# Antibody replacements against glutaredoxin

The target is glutaredoxin: MKPVQIYTTPTCGYCAAAKRLLTSKGVSYAEVDVAAHPARRAEMMERAGGRRTVPQIFIDGQHVGGCDDLYELNETGKLDPMLQD

The starting antibody Fv, with heavy (HC) and light (LC) chains each numbered sequentially, is: VH: QVQLEQSGAEVKKPGSSVKVSCKASGPGRTAGFYSWVRQAPGQGLEWMGRIMIAIGIANYAQKFQGRVTFTADKSTATSYMELRSLKSEDTAVYYCARSSRRSGGYAMDVWGLGTTVTVSS VL: DIVMTQSPLSLPVIPGEPASISCRSSQSLLSSDGDFYLDWYLQKPGQSPQLLIYLASNRFSGVPDRFSGSGSGTDFTLTISRVEAEDVGVYYCLQSVEFPPYTFGGGTKLEIK

Here is the predicted structure of the unmutated complex.
Amino acid sequence: MKPVQIYTTPTCGYCAAAKRLLTSKGVSYAEVDVAAHPARRAEMMERAGGRRTVPQIFIDGQHVGGCDDLYELNETGKLDPMLQD
Amino acid sequence: QVQLEQSGAEVKKPGSSVKVSCKASGPGRTAGFYSWVRQAPGQGLEWMGRIMIAIGIANYAQKFQGRVTFTADKSTATSYMELRSLKSEDTAVYYCARSSRRSGGYAMDVWGLGTTVTVSS
Amino acid sequence: DIVMTQSPLSLPVIPGEPASISCRSSQSLLSSDGDFYLDWYLQKPGQSPQLLIYLASNRFSGVPDRFSGSGSGTDFTLTISRVEAEDVGVYYCLQSVEFPPYTFGGGTKLEIK
């Protein structure tokens, strides 16, 4: 499985939904809580092309986007190939 | 290509509620956001809110917060708009429209034909 | 909420002549991804709205090339290089630059003289 990193906040419904989808694929993701750390939010924004919202998802270092982007990749059959070694 | 089918016209009394459906068909029908937009007679378009039917999360324009509820049935790719405590100024055509980032930002590239809701005593 | 102001409210044109419709926003529509999240829709008489232009300047599939969008920041223009009779209707701009709510302009009615 490719490494996955997700930036979140504790009460974000879209974040919870993105994590549920990743878990359903058997993916172990690294979660970064940006509510507690301004530096980690700034890091997210820099890597996500300036996007300020959560979640932001990275697969093998590549920016996938947010929850809606992740679900669209899954609906079109593109997510599984991105996750596989 | 997604296609949207809306439920039929409704006549309602003030103080009641209405629930309008929007069934999506075609590939990718559960992806993206489904917006509700209304148009009162002789007036412009008014964005009411959106729902992501894949996960059931909705966002509402402030004007409608507390009066409208969007729900979805993912198995049938159908979204619902329920507007409560109807007033005569809620008389309008209610459109559903779909957007996804694959079709260019959040632009609404597919629209239903609209559902006329008339509120009168 | 971002306020969208369209002008003119009514635009009578002679077929074959150019037309321009202005949309102004109360805040910049520039997203951090570098795009302007401004769309144009046409509602022909008795019909649902249809998408013409997305992200300020991109023609949607099937839209004739006489339609073009331009502008940046807070000022945007829809241009029709040569108006045809089938172009009559009401034109709306919409912003979607931030997390909801999205907001429409008030509309511009294009009609044949």

All structures and binding effects here come from computation, and none has been measured.

## Design 1: HC A31D

HC A31, in CDR-H1, only grazes the target's E75. What happens when it becomes aspartate?

Predicted affinity falls, so the starting sequence remains the best design so far. The complex cannot be modelled reliably, but a plausible cause is repulsion between the new carboxylate and the acidic helix carrying target E72 and E75.

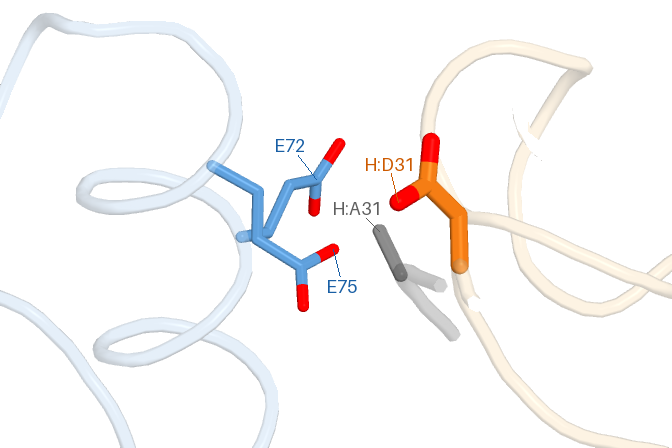
HC A31D beside target E72 and E75, with the old side chain gray, the new one orange and target residues blue. Each close-up shows one of several predicted models, with close polar atoms joined by dashes; the text goes by what most predictions agree on, which may be fewer bonds.

## Design 2: HC G28A/I55V

HC G28 has no lasting contact with the target, while HC I55, in CDR-H2, rests against target Y14, A17 and Y71. What comes of adding a carbon to one and removing a carbon from the other?

Predicted affinity rises sharply, and both replacements are carried forward. HC V55 keeps the same three partners, and HC A28 brushes target E72, E75 and T76. HC T30 gains packing and a backbone hydrogen bond with target E75, and HC A31 settles against target Y71, although LC F99 leaves target Y14. Alanine may stiffen CDR-H1, or valine may allow a closer approach; their contributions cannot be separated.

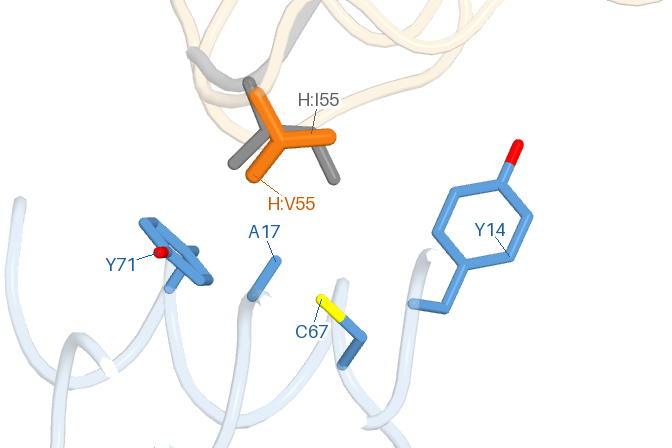
HC I55V with target Y14, A17, C67 and Y71.

## Design 3: HC A31Q/N59V

HC A31 now lies against target Y71 and E72, its backbone hydrogen-bonded to E75. HC N59, in CDR-H2, hydrogen-bonds to target Y14. How do glutamine and valine fare in their places?

The pair brings a large fall in predicted affinity and is discarded. No dependable binding arrangement emerges. Glutamine may crowd a space suited to alanine, and valine's side chain cannot hydrogen-bond, so either could be responsible.

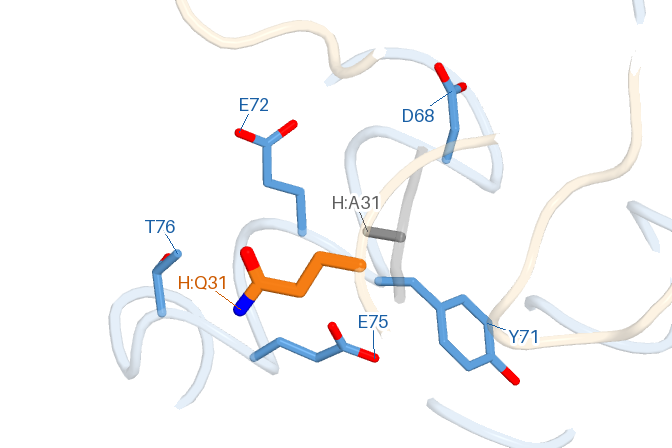
HC A31Q with target D68, Y71, E72, E75 and T76.

## Design 4: HC T30N

HC T30 nestles against target E75 and hydrogen-bonds to it through both side chain and backbone. How does another small polar residue compare?

Predicted affinity falls, and threonine stays. HC N30 barely reaches target E75, and neighboring HC A31 loses its contact with target Y71 and its bond to E75. Threonine's branched shape and hydroxyl position probably seat this whole stretch of loop.

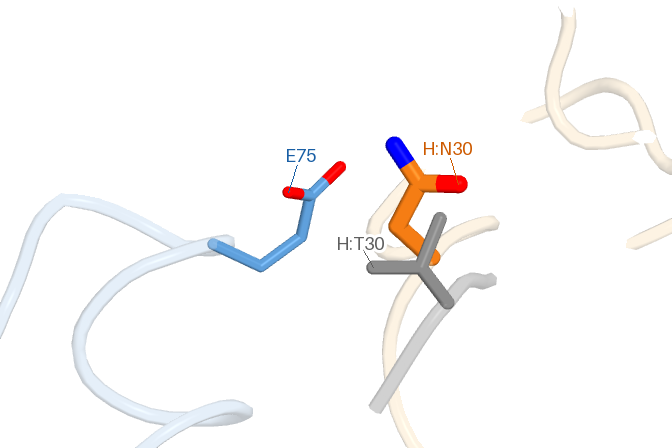
HC T30N beside target E75.

## Design 5: HC I57P

HC I57, in CDR-H2, covers target G13 and Y14. What does proline do here?

It causes a steep fall in predicted affinity and is not kept. The binding geometry is uncertain. Proline has less nonpolar reach than isoleucine and restricts the backbone, so it may both uncover the patch and distort the loop.

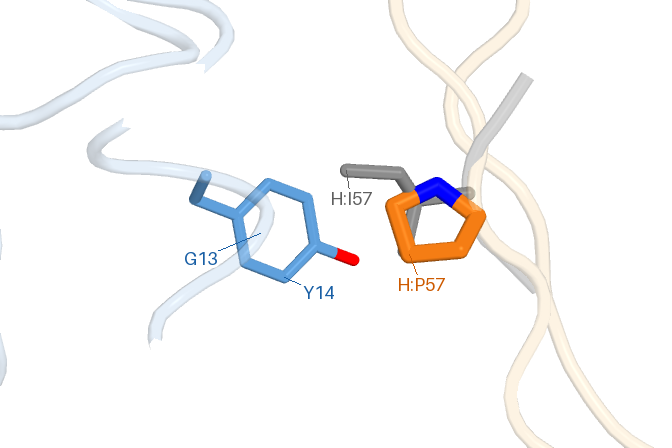
HC I57P with target G13 and Y14, the variant overlaid on the earlier design's pose.

## Design 6: HC F33L

The ring of HC F33, in CDR-H1, sits against target Y14 and D68. What is the effect of exchanging it for leucine?

Predicted affinity falls a long way, so phenylalanine remains. The model finds no reliable placement for the antibody. Because leucine is also hydrophobic, the result suggests that the size and flat aromatic face of the ring matter beside target Y14.

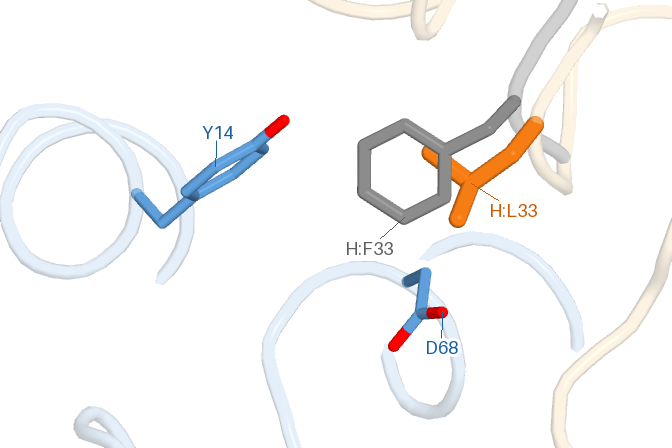
HC F33L with target Y14 and D68.

## Design 7: HC R101K

HC R101, in CDR-H3, lies near target R51, another positive charge. What changes with lysine?

Predicted affinity is essentially unchanged, and the best design so far keeps arginine. HC K101 contacts target D69 and forms a salt bridge with it. That looks favorable, and the contacts do not explain the lack of gain; either basic residue appears acceptable.

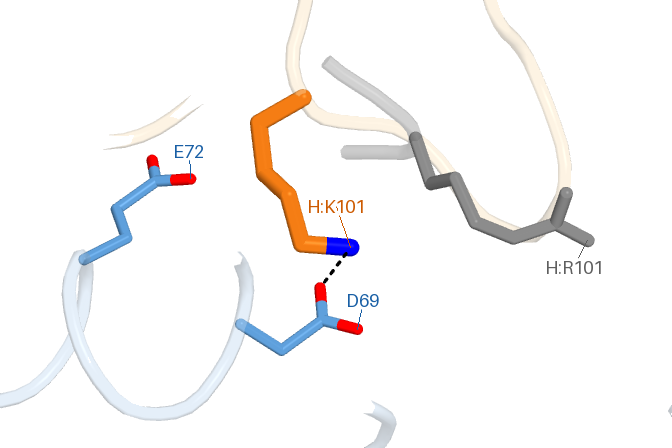
HC R101K with target D69 and E72, the old binder overlaid on the new pose.

## Design 8: HC V55T/R101Y

HC V55 touches target Y14, A17 and Y71, and HC R101 is still near target R51. What follows when both take hydroxyl-bearing side chains?

There is a large fall in predicted affinity, and neither replacement is retained. The antibody docks differently. HC T55 moves to target A16, A17 and R20, while HC Y101 spreads across target Y14, T53 to P55 and G66 to D68, forming several hydrogen bonds. These contacts apparently fail to compensate for the original arrangement, though which replacement drives the shift is unknown.

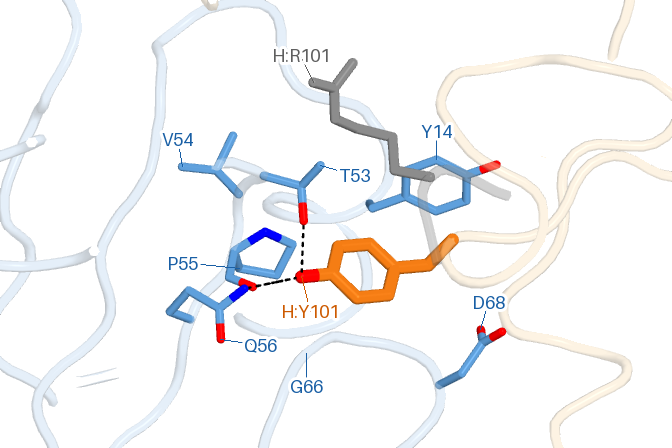
HC R101Y with target Y14, T53, V54, P55, Q56, G66 and D68, the old binder overlaid on the new pose.

## Design 9: LC S32Y

LC S32, in CDR-L1, hydrogen-bonds to the backbone of target G50 and touches R52. How does a much larger tyrosine perform?

Predicted affinity holds about level, and serine is kept. LC Y32 lies along target G50 and R51 without the hydrogen bond, and LC E98 loses its packing against target R52. The gains and losses seem to cancel.

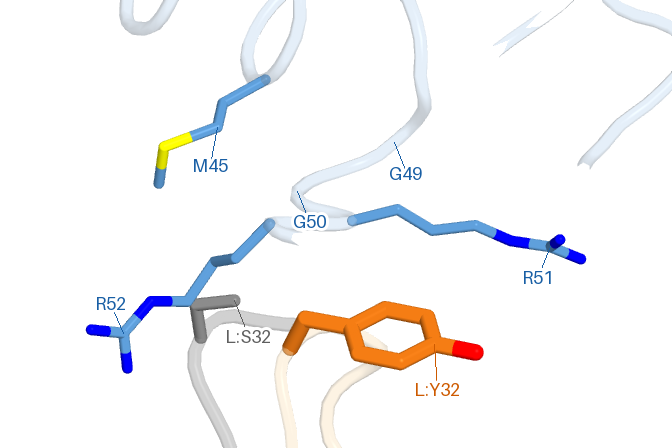
LC S32Y with target M45, G49, G50, R51 and R52.

## Design 10: HC A54D, LC E98W

HC A54, in CDR-H2, contacts target Y71. LC E98, in CDR-L3, leans on target R52 and forms a salt bridge with it. What happens when the first gains a negative charge and the second loses one?

Predicted affinity falls steeply, and both replacements are dropped. HC D54 still meets target Y71 but sits near the like charge of E75. LC W98 touches target R52 without a salt bridge. HC R101 gains contact with target D69, but HC T30 and A31 lose part of their hold on target E75 and Y71. Both charge changes could contribute.

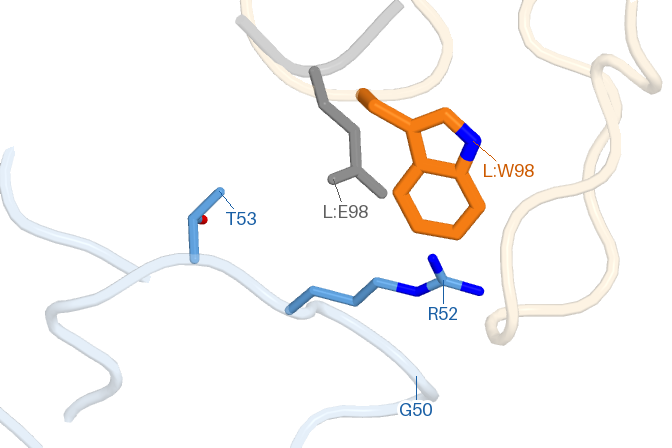
LC E98W with target G50, R52 and T53.

## Design 11: HC M52Q/A54L

HC M52, in CDR-H2, fits among target Y14, C67, D68 and Y71, with HC A54 also on Y71. How does the site respond to a more polar residue at the first position and a bulkier one at the second?

A large fall in predicted affinity leaves the best design so far in place. The modelled complex is too uncertain to interpret. Glutamine may bury an unsatisfied amide, or leucine may crowd the target's Y71.

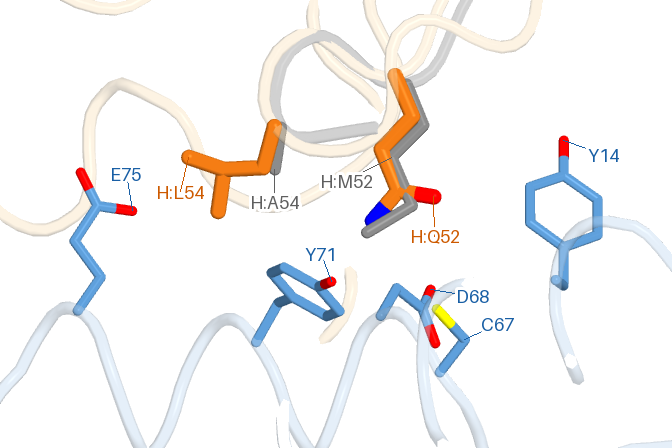
HC M52Q/A54L with target Y14, C67, D68, Y71 and E75.

## Design 12: LC F99D/P100S

In CDR-L3, LC F99 rests on target T53, and LC P100 has no persistent target partner. What do aspartate and serine bring?

Predicted affinity falls, so the pair is set aside. LC D99 only skims target R52 and T53, LC S100 stays clear of the target, and LC E98 loses its packing against target R52. Losing the ring's contact or proline's restraint on the loop could account for this.

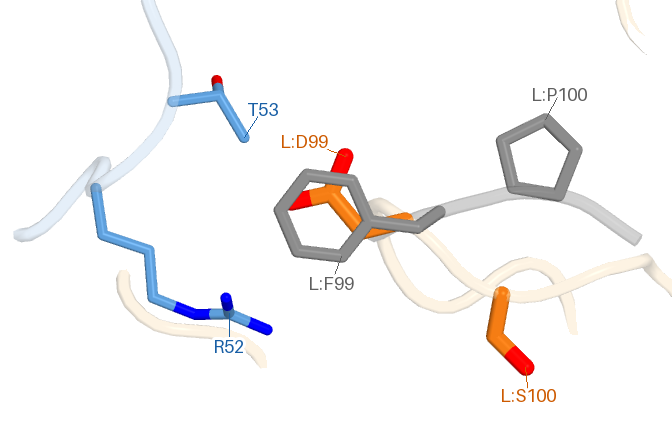
LC F99D/P100S with target R52 and T53.

## Design 13: HC R29H/M52W

HC R29, in CDR-H1, lightly touches target E75, while HC M52 contacts target Y14, C67, D68 and Y71. What results from placing rings at both positions?

Predicted affinity falls heavily, and the replacements go no further. No trustworthy geometry is obtained. Tryptophan may be too large and rigid for methionine's space, while histidine gives up most of the positive charge near an acidic surface. Neither effect is isolated.

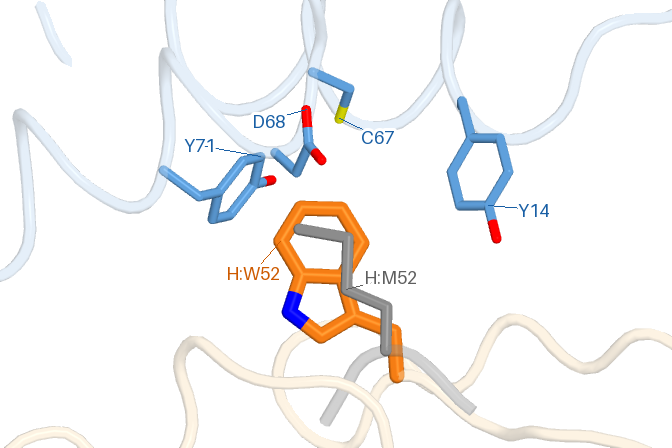
HC M52W with target Y14, C67, D68 and Y71.

## Design 14: LC F36S

LC F36, in CDR-L1, makes no sustained contact with the target. What does shrinking it to serine do?

Predicted affinity rises, making this the best design so far. LC S36 also stays off the target, while LC E98 shifts its packing from target R52 to T53. Removing the ring may let nearby loops settle differently, but the contacts offer no clear explanation.

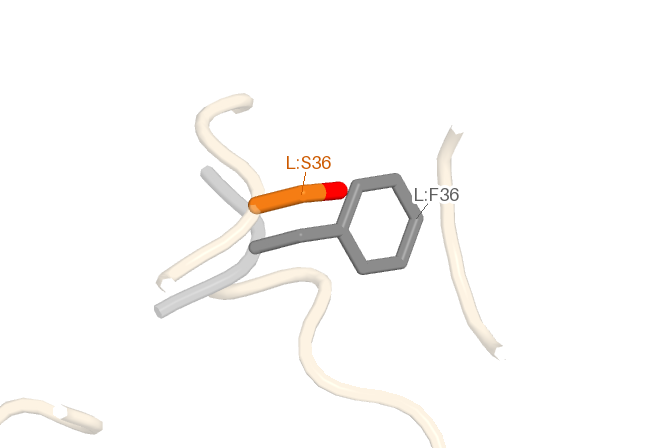
LC F36S, with no target residue near enough to be drawn.

## Design 15: HC A31V/F33L

HC A31 touches target Y71 and E72 and bonds through its backbone to E75; HC F33 meets target Y14 and D68. How do two branched aliphatic residues fare together?

The result is a large fall in predicted affinity, with no convincing docked structure, and neither is adopted. HC F33L alone had a similar effect in design 6 and may be sufficient here, so little can be concluded about valine.

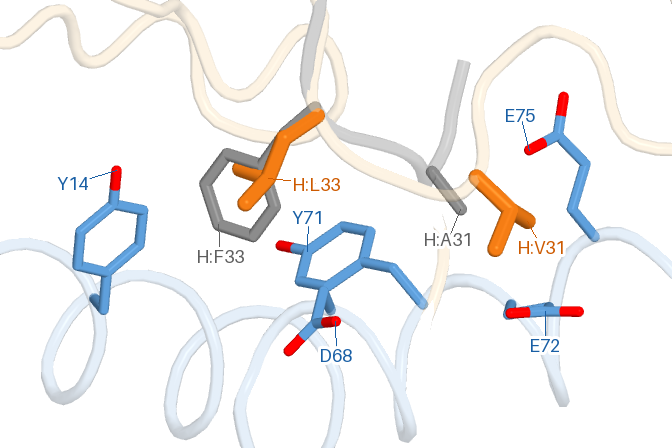
HC A31V/F33L with target Y14, D68, Y71, E72 and E75, the variant overlaid on the earlier design's pose.

## Design 16: HC V55T, LC E98N

HC V55 contacts target Y14, A17 and Y71, and LC E98 now touches target T53. What happens when both become neutral polar residues?

Predicted affinity falls markedly, and the best design so far stands. HC T55 keeps target A17 and Y71 but loses Y14, while LC N98 hydrogen-bonds to target R52. A hydroxyl may suit this nonpolar patch poorly, and a lost negative charge may weaken attraction to the target's basic loop. As in design 8, threonine's own effect is unresolved.

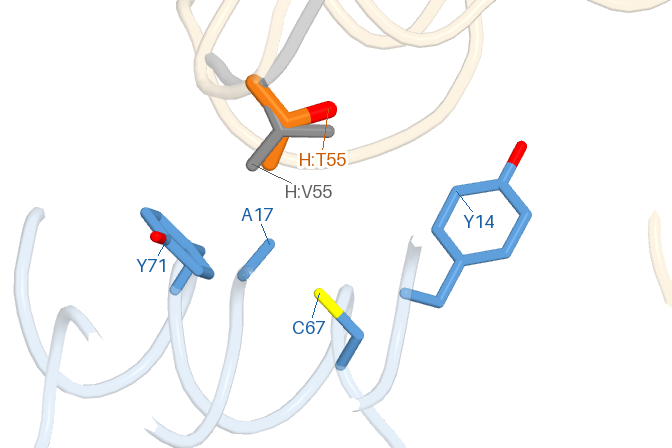
HC V55T with target Y14, A17, C67 and Y71.

## Design 17: LC S31D/F99D

Neither LC S31, in CDR-L1, nor LC F99 has a stable target contact in the best design so far. What does aspartate at both positions do?

Predicted affinity rises, and both replacements are kept. LC D31 lies against target R52 and forms a salt bridge, and the backbone of LC V97 gains a hydrogen bond to the same arginine. LC D99 finds no steady partner, HC V55 leaves target Y14, and LC E98 leaves target T53. The salt bridge is the likeliest benefit, although it is not tested alone. Unlike in design 12, LC F99 has no contact to lose and LC P100 is preserved.

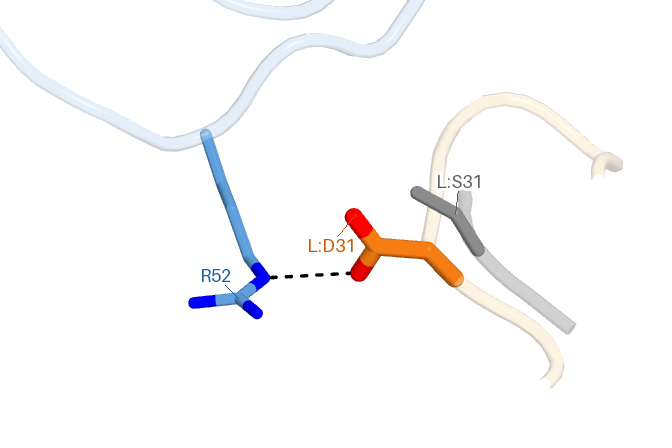
LC S31D beside target R52.

## The final design

Design 17 is the best overall, carrying HC G28A/I55V and LC S31D/F36S/F99D. Its predicted affinity is far above that of the start, and its interface is modelled with confidence.

Its sequence is: VH: QVQLEQSGAEVKKPGSSVKVSCKASGPARTAGFYSWVRQAPGQGLEWMGRIMIAVGIANYAQKFQGRVTFTADKSTATSYMELRSLKSEDTAVYYCARSSRRSGGYAMDVWGLGTTVTVSS VL: DIVMTQSPLSLPVIPGEPASISCRSSQSLLDSDGDSYLDWYLQKPGQSPQLLIYLASNRFSGVPDRFSGSGSGTDFTLTISRVEAEDVGVYYCLQSVEDPPYTFGGGTKLEIK

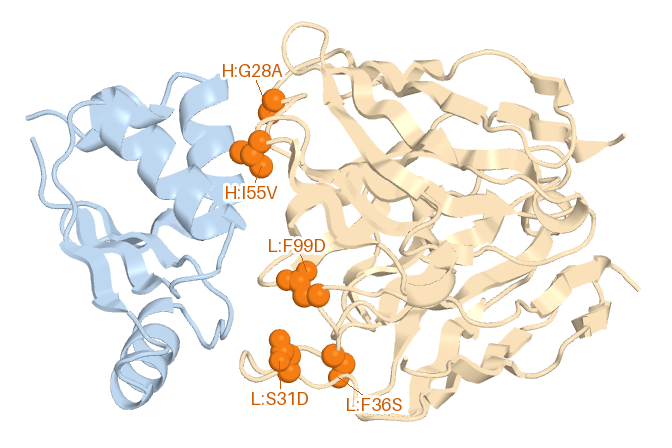
The whole final complex, with the target pale blue, the binder pale orange and side chains that differ from the start as orange spheres.

## What this target wants

The predictions favor a closely fitted nonpolar surface around target Y14 and Y71: aromatic HC F33, flexible HC M52, compact HC A54 and V55, and aliphatic HC I57. HC N59 adds a hydrogen bond to target Y14. Along the target's acidic helix, they favor small residues at HC 28 and 31 and threonine at HC 30, with the backbone of HC 29 to 31 bonding to target E75.

Charge matching appears useful on either side. HC 101 accepts a basic residue, and in the final model its arginine pairs with target D68 and D69. The target's R52 suits an acidic partner such as LC D31. A small residue is favored at LC 36, while LC 32 tolerates serine or tyrosine.

The predictions argue against aspartate at HC 31, asparagine at HC 30, leucine at HC 33 and proline at HC 57. More tentatively, since these come only from paired replacements, they discourage polar or bulky residues at HC 52 and 54, threonine at HC 55 and loss of the negative charge at LC 98.